Scientist: The target is a transcriptional repressor from Erysipelotrichaceae, and the stretch shown may be only one domain of it. The binder is a nanobody, numbered straight along the chain.

Target sequence: MTYKHSKQRDMIMEFMQSMPGHASAEQIYEGMNQAGLKISLATIYRNLGILSDIQQVRKIPIDGDRFVYDKTSEPHYHFFCEKCHNLYDLEAPFDPEYQNQFTHDQVVGNIHSHEVVVKGVCKDCLDK

Starting binder sequence: QVQLQESGGGLVQAGGSLRLSCAASGTGYDIIFMGWYRQAPGKEREFVAAIFSKGFTNYADSVKGRFTISRDNAKNTVYLQMNSLKPEDTAVYYCAVFLYGSRGGSLRPYWGQGTQVTVSS

The two are predicted to dock like this:
């Protein structure tokens, strides 16, 4: 799908490119609004959807309808802390062949990608 | 441990200029943007200016054309050049940085202690 150029989408991408990691739409909203960029949460969701569609950011499902957005980077795995709600990058090497074990399931046509999010309690929260 | 040190505040007559600086230390993380905020007595803290790591800037309408934000990435220092100062610019000016951890984690704002700017008529 072809998208019209948007100054607001450019600002969202500029914010994302300044990050070393990932953020929820709500965190992006808070950060951009703290930088005086008065952009509604709805506009941020819409443009993150577009950026995900054109593969400039990765949309990572966490739980239910919640997502985290990551700037374009090499695939890697994540850990989600259910206590503090932080998402961490795991050092475990990404295995591009891991998804091939699912090719025999009758629902599967073509597999294009996979994501792994391990959920639990991070060490900082466990020590409390 | 993140620490912010503001400097450059003071007393100045209307129409004058001041230059604020804010040095960030102990970050250990990449700075996403740095900004200036101000709080006048009895008012909420308000946004003044921000500069992103790649140089994009944004200003509050009330200061556009009079204030200029800049940064030295090598020193993690942000500056605010304030020209044509007005009595309504009188406030405590706070610098802030927004960071993420090296492996991801939460987006965290860090605030300085503030520096007083007083503009007399």
């Amino acid at each position: 799908m072809t998208y019209k150029h948007s100054k607001q989408r450019d600002m969202i991408m500029e914010f994302m490119q300044s990050m070393p990691g990932h953020a929820s739409a709500e965190q992006i909203y808070e950060g951009m609004n703290q930088a005086g960029l008065k952009i509604s949460l709805a506009t941020i969701y819409r443009n993150l959807g577009i950026l995900s569609d054109i593969q400039q950011v990765r949309k990572i499902p966490i739980d239910g309808d919640r997502f985290v957005y990551d700037k374009t980077s090499e695939p890697h795995y994540h850990f989600f802390c259910e206590k503090c709600h932080n998402l961490y990058d795991l050092e475990a090497p990404f295995d591009p062949e891991y998804q091939n074990q699912f090719t025999h399931d009758q629902v599967v046509g073509n597999i294009h990608s996979h994501e792994v999010v391990v959920k639990g309690v991070c060490k900082d929260c466990l020590d409390k | 441990q993140v620490q912010l040190q503001e400097s450059g505040g003071g007393l100045v007559q209307a129409g004058g200029s001041l230059r604020l600086s804010c040095a960030a230390s102990g970050t250990g993380y990449d700075i996403i943007f740095m900004g200036w905020y101000r709080q006048a007595p009895g008012k909420e803290r308000e946004f003044v200016a921000a500069i992103f790591s790649k140089g994009f800037t944004n200003y509050a309408d009330s200061v556009k054309g009079r204030f200029t934000i800049s940064r030295d990435n090598a020193k993690n220092t942000v500056y605010l050049q304030m020209n044509s100062l007005k009595p309504e610019d009188t406030a405590v000016y706070y610098c802030a940085v927004f960071l993420y951890g090296s492996r991801g984690g939460s987006l965290r704002p860090y605030w300085g202690q503030g520096t007083q700017v007083t503009v007399s008529s």

Every structure and every effect on binding discussed here is computed by a structure prediction model; none has been measured in a laboratory.

Scientist: Take the mutant with four mutations at once: F to L at position 56 in CDR2, and G to S at position 101, R to L at position 103 and S to R at position 106, all in CDR3. How does it rank against the start?

Colleague: It ranks level, so the start remains the running best. R103 pairs backbone to backbone with the target's D89 and forms a salt bridge with its E91; L103 gives up both and rests on Y88 instead. R106, where the serine only grazed N86, gains a salt bridge with the target's E30. L56 keeps E14 but loses M11 and L37, and position 101 has no steady contact either way. Perhaps one charge pair lost and another gained roughly cancel, though the four changes can't be separated.

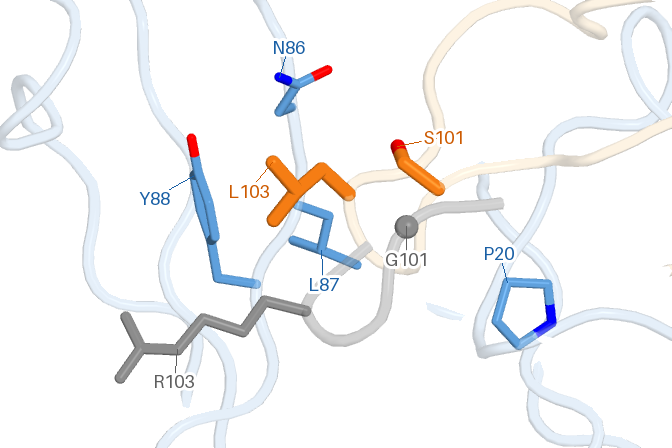
Close-up of R to L at position 103 and G to S at position 101, with the old side chains in gray, the new ones in orange and the target's P20, N86, L87 and Y88 in blue. These views use one predicted model apiece and draw its polar contacts as dashes; the description keeps to bonds found in a majority of the models.

Scientist: Now a single mutation on the start, G to K at position 105 in CDR3. What happens?

Colleague: This one also ranks about level and is not kept. G105 merely skims L87 and Y88 on a target strand, whereas K105 reaches a salt bridge with the target's D124, opposite charges meeting as one would expect. Meanwhile F56, over in CDR2, loses its packing on E14. The contacts don't settle why the new salt bridge brings no gain.

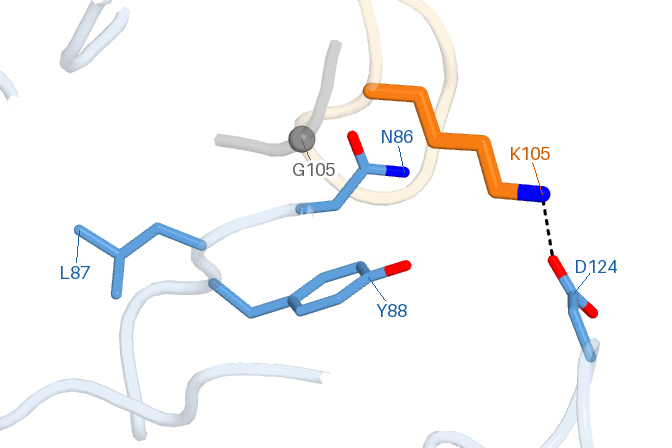
Close-up of G to K at position 105, with the target's N86, L87, Y88 and D124.

Scientist: What about CDR1, with D to F at position 30?

Colleague: No real change in rank, and the running best stays as it was. D30 sits against the target's P20, in the loop after its first contact helix, and F30 sits against the same proline. A bigger, greasier side chain that finds no additional partner plausibly adds little.

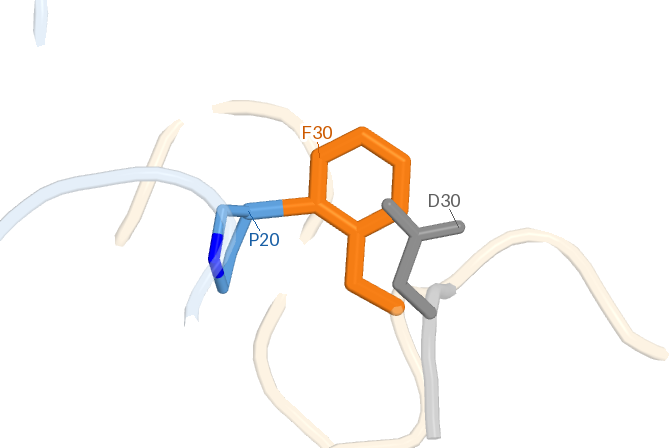
Close-up of D to F at position 30, with the target's P20.

Scientist: And D to L at that same position, 30?

Colleague: Again it ranks level, and the aspartate stays. L30 spreads over S18, M19 and P20 but only lightly touches each, where D30 rests properly on P20. With aspartate, phenylalanine and leucine all ranking alike, this edge of the interface seems undemanding.

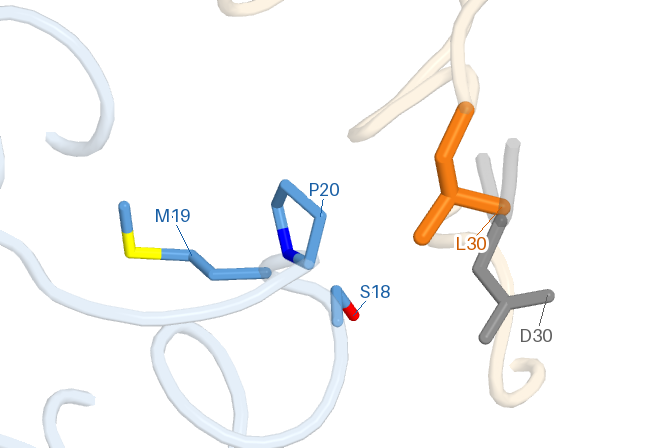
Close-up of D to L at position 30, with the target's S18, M19 and P20.

Scientist: Turn to CDR2. How does Y to replace F at position 56 fare?

Colleague: The Y56 mutant is on a par with the running best, which is unchanged. F56 packs against M11, E14 and L37 of the target; Y56 stays near all three, but more loosely. The rings are nearly the same size, so a small effect is unsurprising.

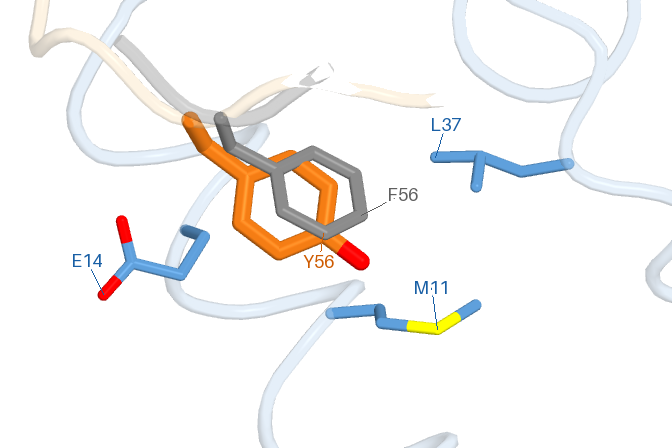
Close-up of F to Y at position 56, with the target's M11, E14 and L37.

Scientist: Then F to L at position 56, this time with nothing else changed?

Colleague: Level once more, and not carried forward. L56 lets go of L37 but keeps M11 and E14, adds D10, and its backbone hydrogen-bonds to E14. Leucine is smaller than phenylalanine yet still greasy, which may be enough here.

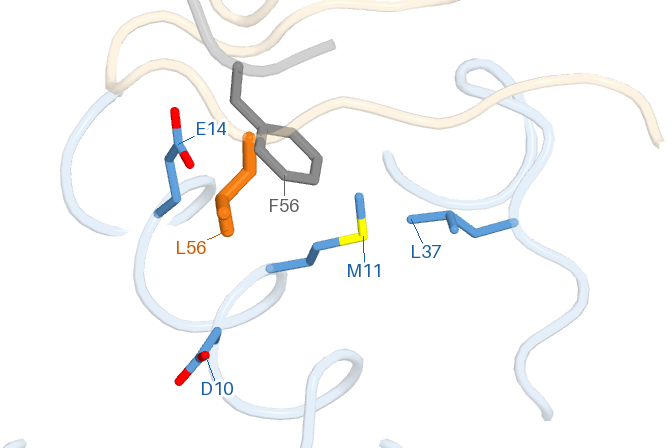
Close-up of F to L at position 56, with the target's D10, M11, E14 and L37.

Scientist: Near the end of CDR3, consider P to F at position 109. Where does it land?

Colleague: It ranks higher than the start and becomes the new running best, so F109 is carried forward. P109 has no steady contact with the target; F109 packs on Q34, in a target helix. Its neighbours shift too: Y37 gains a hydrogen bond to Q34, F98 moves its packing from Q34 to F15, and Y100 adds G21. A large aromatic ring in a spot that was making no contact probably helps by burying more surface.

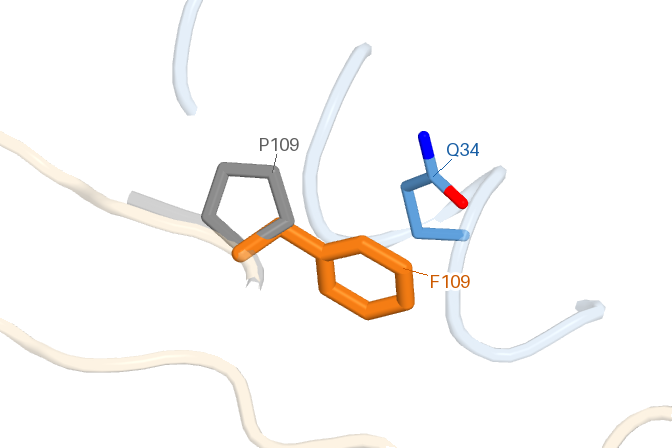
Close-up of P to F at position 109, with the target's Q34.

Scientist: With F109 in place, try G to K at position 105 again. Does the background matter?

Colleague: It seems to: this mutant ranks higher, and the running best now carries both F109 and K105. In the F109 design, G105 offers only a backbone hydrogen bond to N86. K105 packs on N86 and Y88 and again makes the salt bridge with D124. Around it, Y100 gains a hydrogen bond to D89, and R103 packs on Y88 and D89. The salt bridge formed on the original background as well, so it can't be the whole story; the extra contacts nearby may be what differs.

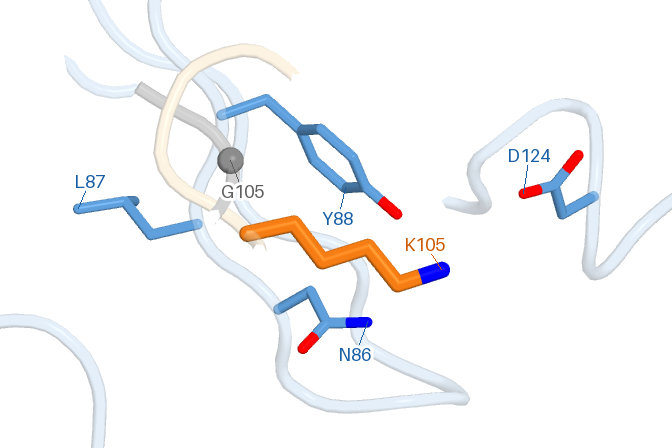
Close-up of G to K at position 105, with the target's N86, L87, Y88 and D124.

Scientist: Next, F to K at position 98 in CDR3?

Colleague: That mutant ranks lower, so F98 stays. In the running best, F98 packs on F15 and G31 of the target's helices. K98 trades that for a salt bridge with E30, plus a hydrogen bond to Q34 and packing on it. In the same model, Y37 loses its hydrogen bond and packing on Q34, and the backbone of K54 lets go of S18. The new charge pair looks favorable, but perhaps it doesn't repay the lost greasy contact.

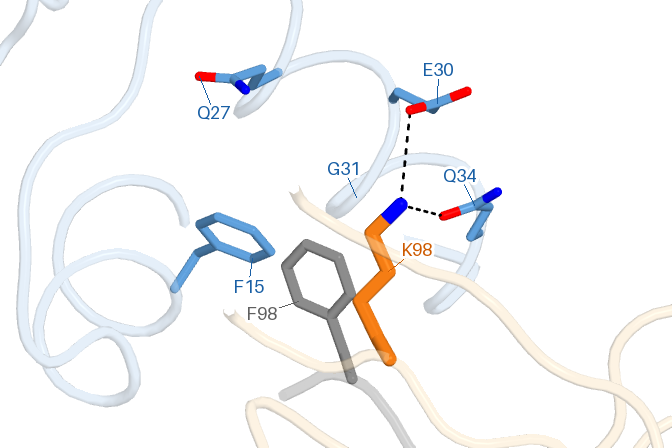
Close-up of F to K at position 98, with the target's F15, Q27, E30, G31 and Q34.

Scientist: Here is another group of four: F to A at position 33 in CDR1, K to S at position 54 in CDR2, and in CDR3 both G to S at position 104 and K to S at position 105. How does that rank?

Colleague: Far lower, and none of the four is kept. F33 packs on F15, G31, Q34 and A35, while A33 holds nothing steadily. S105 loses the salt bridge with D124, leaving a backbone hydrogen bond to Q27. S54 no longer packs on Q17 or S18, though it hydrogen-bonds to S18, and S104 gains a backbone hydrogen bond to N86. Small side chains have replaced both a large ring and a charge, a likely reason for the drop, but the group doesn't show which loss weighs most.

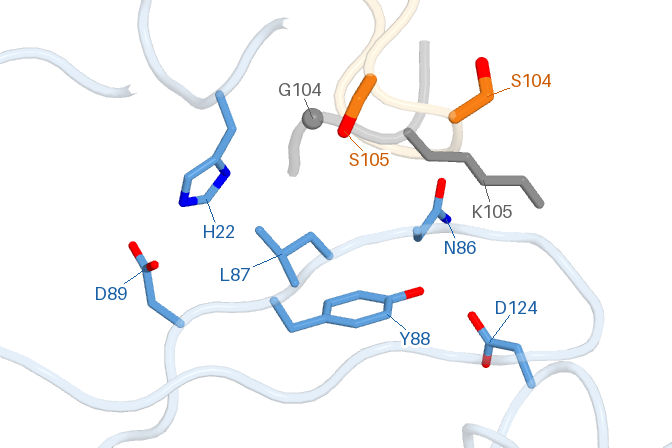
Close-up of K to S at position 105 and G to S at position 104, with the target's H22, N86, L87, Y88, D89 and D124.

Scientist: What if Y becomes R at position 100, also in CDR3?

Colleague: It ranks lower, and Y100 remains. The tyrosine packs on M19, P20 and G21 in a target loop while hydrogen-bonding to the backbone of H22 and to D89. R100 keeps the H22 bond, adds one to the backbone of P20 and packs on H22, but its packing on the other three residues and its bond to D89 are gone. Arginine offers polarity without an aromatic ring, which may be what this loop misses.

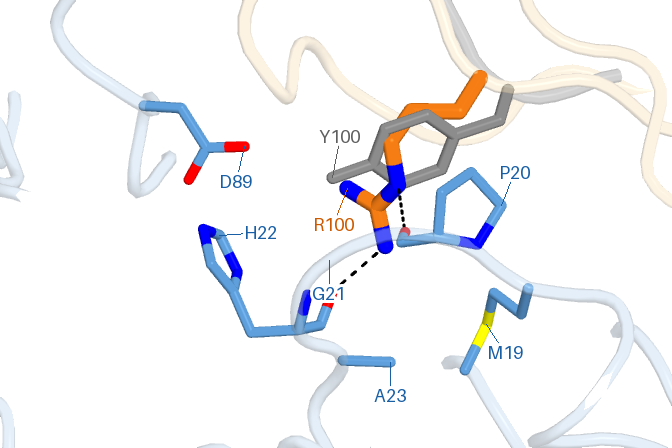
Close-up of Y to R at position 100, with the target's M19, P20, G21, H22, A23 and D89.

Scientist: Back to CDR1: F to N at position 33, on its own?

Colleague: This mutant ranks far lower, and the running best keeps F33. N33 only brushes F15, G31 and A35, and contact with Q34 disappears. Y37 also loses its hydrogen bond to Q34. A small polar side chain probably can't fill the space the ring occupies among these helix residues.

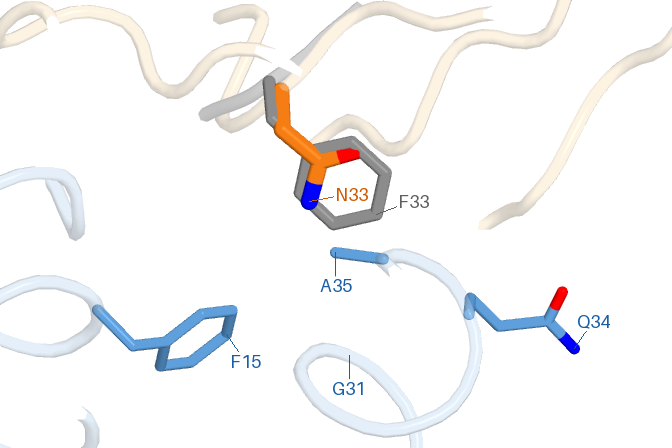
Close-up of F to N at position 33, with the target's F15, G31, Q34 and A35.

Scientist: And an acid at position 98, F to D?

Colleague: The D98 mutant ranks far lower, so the phenylalanine stays again. The model doesn't place this binder reliably, so its new contacts can't be read. What is given up is F98's packing on F15 and G31. One plausible factor is charge: K98 was modelled reaching the target's E30, and an aspartate there would be negative near negative.

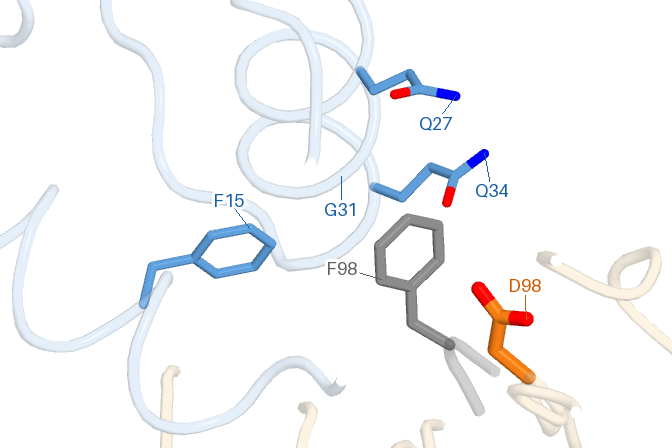
Close-up of F to D at position 98, with the target's F15, Q27, G31 and Q34.

Scientist: Now four together: A to W at position 50 in CDR2, then R to Q at position 103, G to I at position 104 and L to Y at position 107, all in CDR3. What is the verdict?

Colleague: Far lower, and all four are dropped. Here too the predicted placement is too uncertain to read new contacts. Before the change, A50 packs on the target's A35, L107 on M19 and Q27, and R103 holds E91 by a salt bridge and D89 through the backbone. Swapping R103 for a neutral glutamine removes the charge facing E91, and tryptophan is far bulkier than alanine, but nothing here tells the four effects apart.

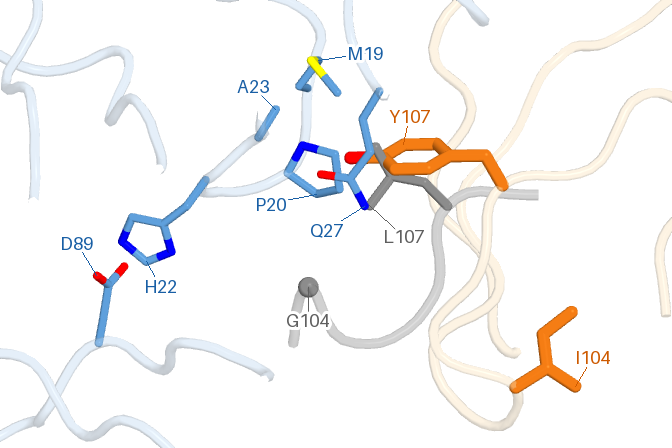
Close-up of L to Y at position 107 and G to I at position 104, with the target's M19, P20, H22, A23, Q27 and D89.

Scientist: One more combination: D to F at position 30, K to T at position 54, F to K at position 98 and L to F at position 107. How does it compare?

Colleague: It ranks higher, and all four mutations join F109 and K105 in the running best. F30 sits on P20, as the aspartate did. T54 still packs on Q17 and S18 and gains a hydrogen bond to E14, though the backbone bond to S18 goes. K98 makes its salt bridge with E30 and bonds to Q34, and F107 keeps M19 and Q27 while adding A23. Y37 loses its side-chain contacts with Q34. K98 alone ranked lower and F30 alone made no difference on the start, so T54, F107 or the combination may matter, but no mutant isolates which.

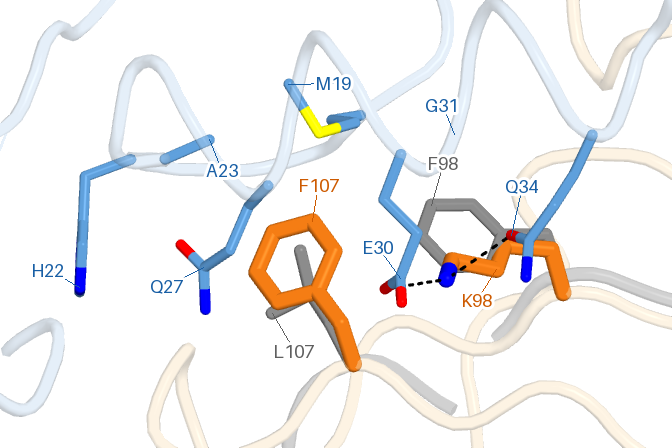
Close-up of L to F at position 107 and F to K at position 98, with the target's M19, H22, A23, Q27, E30, G31 and Q34.

Scientist: So which design finishes on top?

Colleague: This last one, with six mutations: F30, T54, K98, K105, F107 and F109. It is predicted to rank far higher than the start.

Final binder sequence: QVQLQESGGGLVQAGGSLRLSCAASGTGYFIIFMGWYRQAPGKEREFVAAIFSTGFTNYADSVKGRFTISRDNAKNTVYLQMNSLKPEDTAVYYCAVKLYGSRGKSFRFYWGQGTQVTVSS

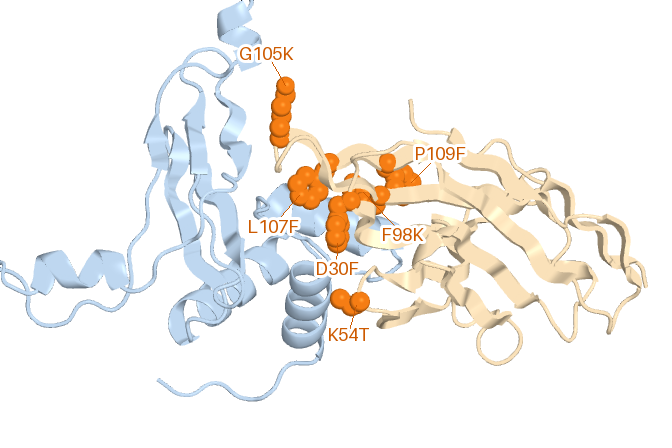
The whole final complex, with the target in pale blue, the binder in pale orange and the side chains that differ from the start as orange spheres.

Scientist: What, then, does this target want from a binder?

Colleague: The predictions favor a large aromatic at position 33, set against F15, G31, Q34 and A35: asparagine alone ranks far lower, and alanine does too within a group. They favor tyrosine at 100, which pairs ring packing on the M19 to G21 loop with hydrogen bonds, and phenylalanine at 109 against Q34. Lysine at 105 suits D124, though its benefit appears only once F109 is present.

Scientist: And position 98?

Colleague: That depends on context. Phenylalanine beats lysine when nothing else changes, yet lysine facing E30 sits in the best design. Aspartate is the one to avoid.

Scientist: Which positions stay open?

Colleague: Positions 30 and 56 look tolerant, since every single swap there ranks level. T54 and F107 are promising but untested alone. Arginine at 103 matches E91, yet leucine there ranked level within a group, so its worth is uncertain. A50 lies against A35, and tryptophan there appears only in a group that ranks far lower, so bulk is a risk rather than a proven fault. Overall, the predictions favor broad aromatic side chains against the helices and the M19 to A23 loop, with basic ones facing E30, E91 and D124. They warn against small or polar replacements at 33 and an acid at 98.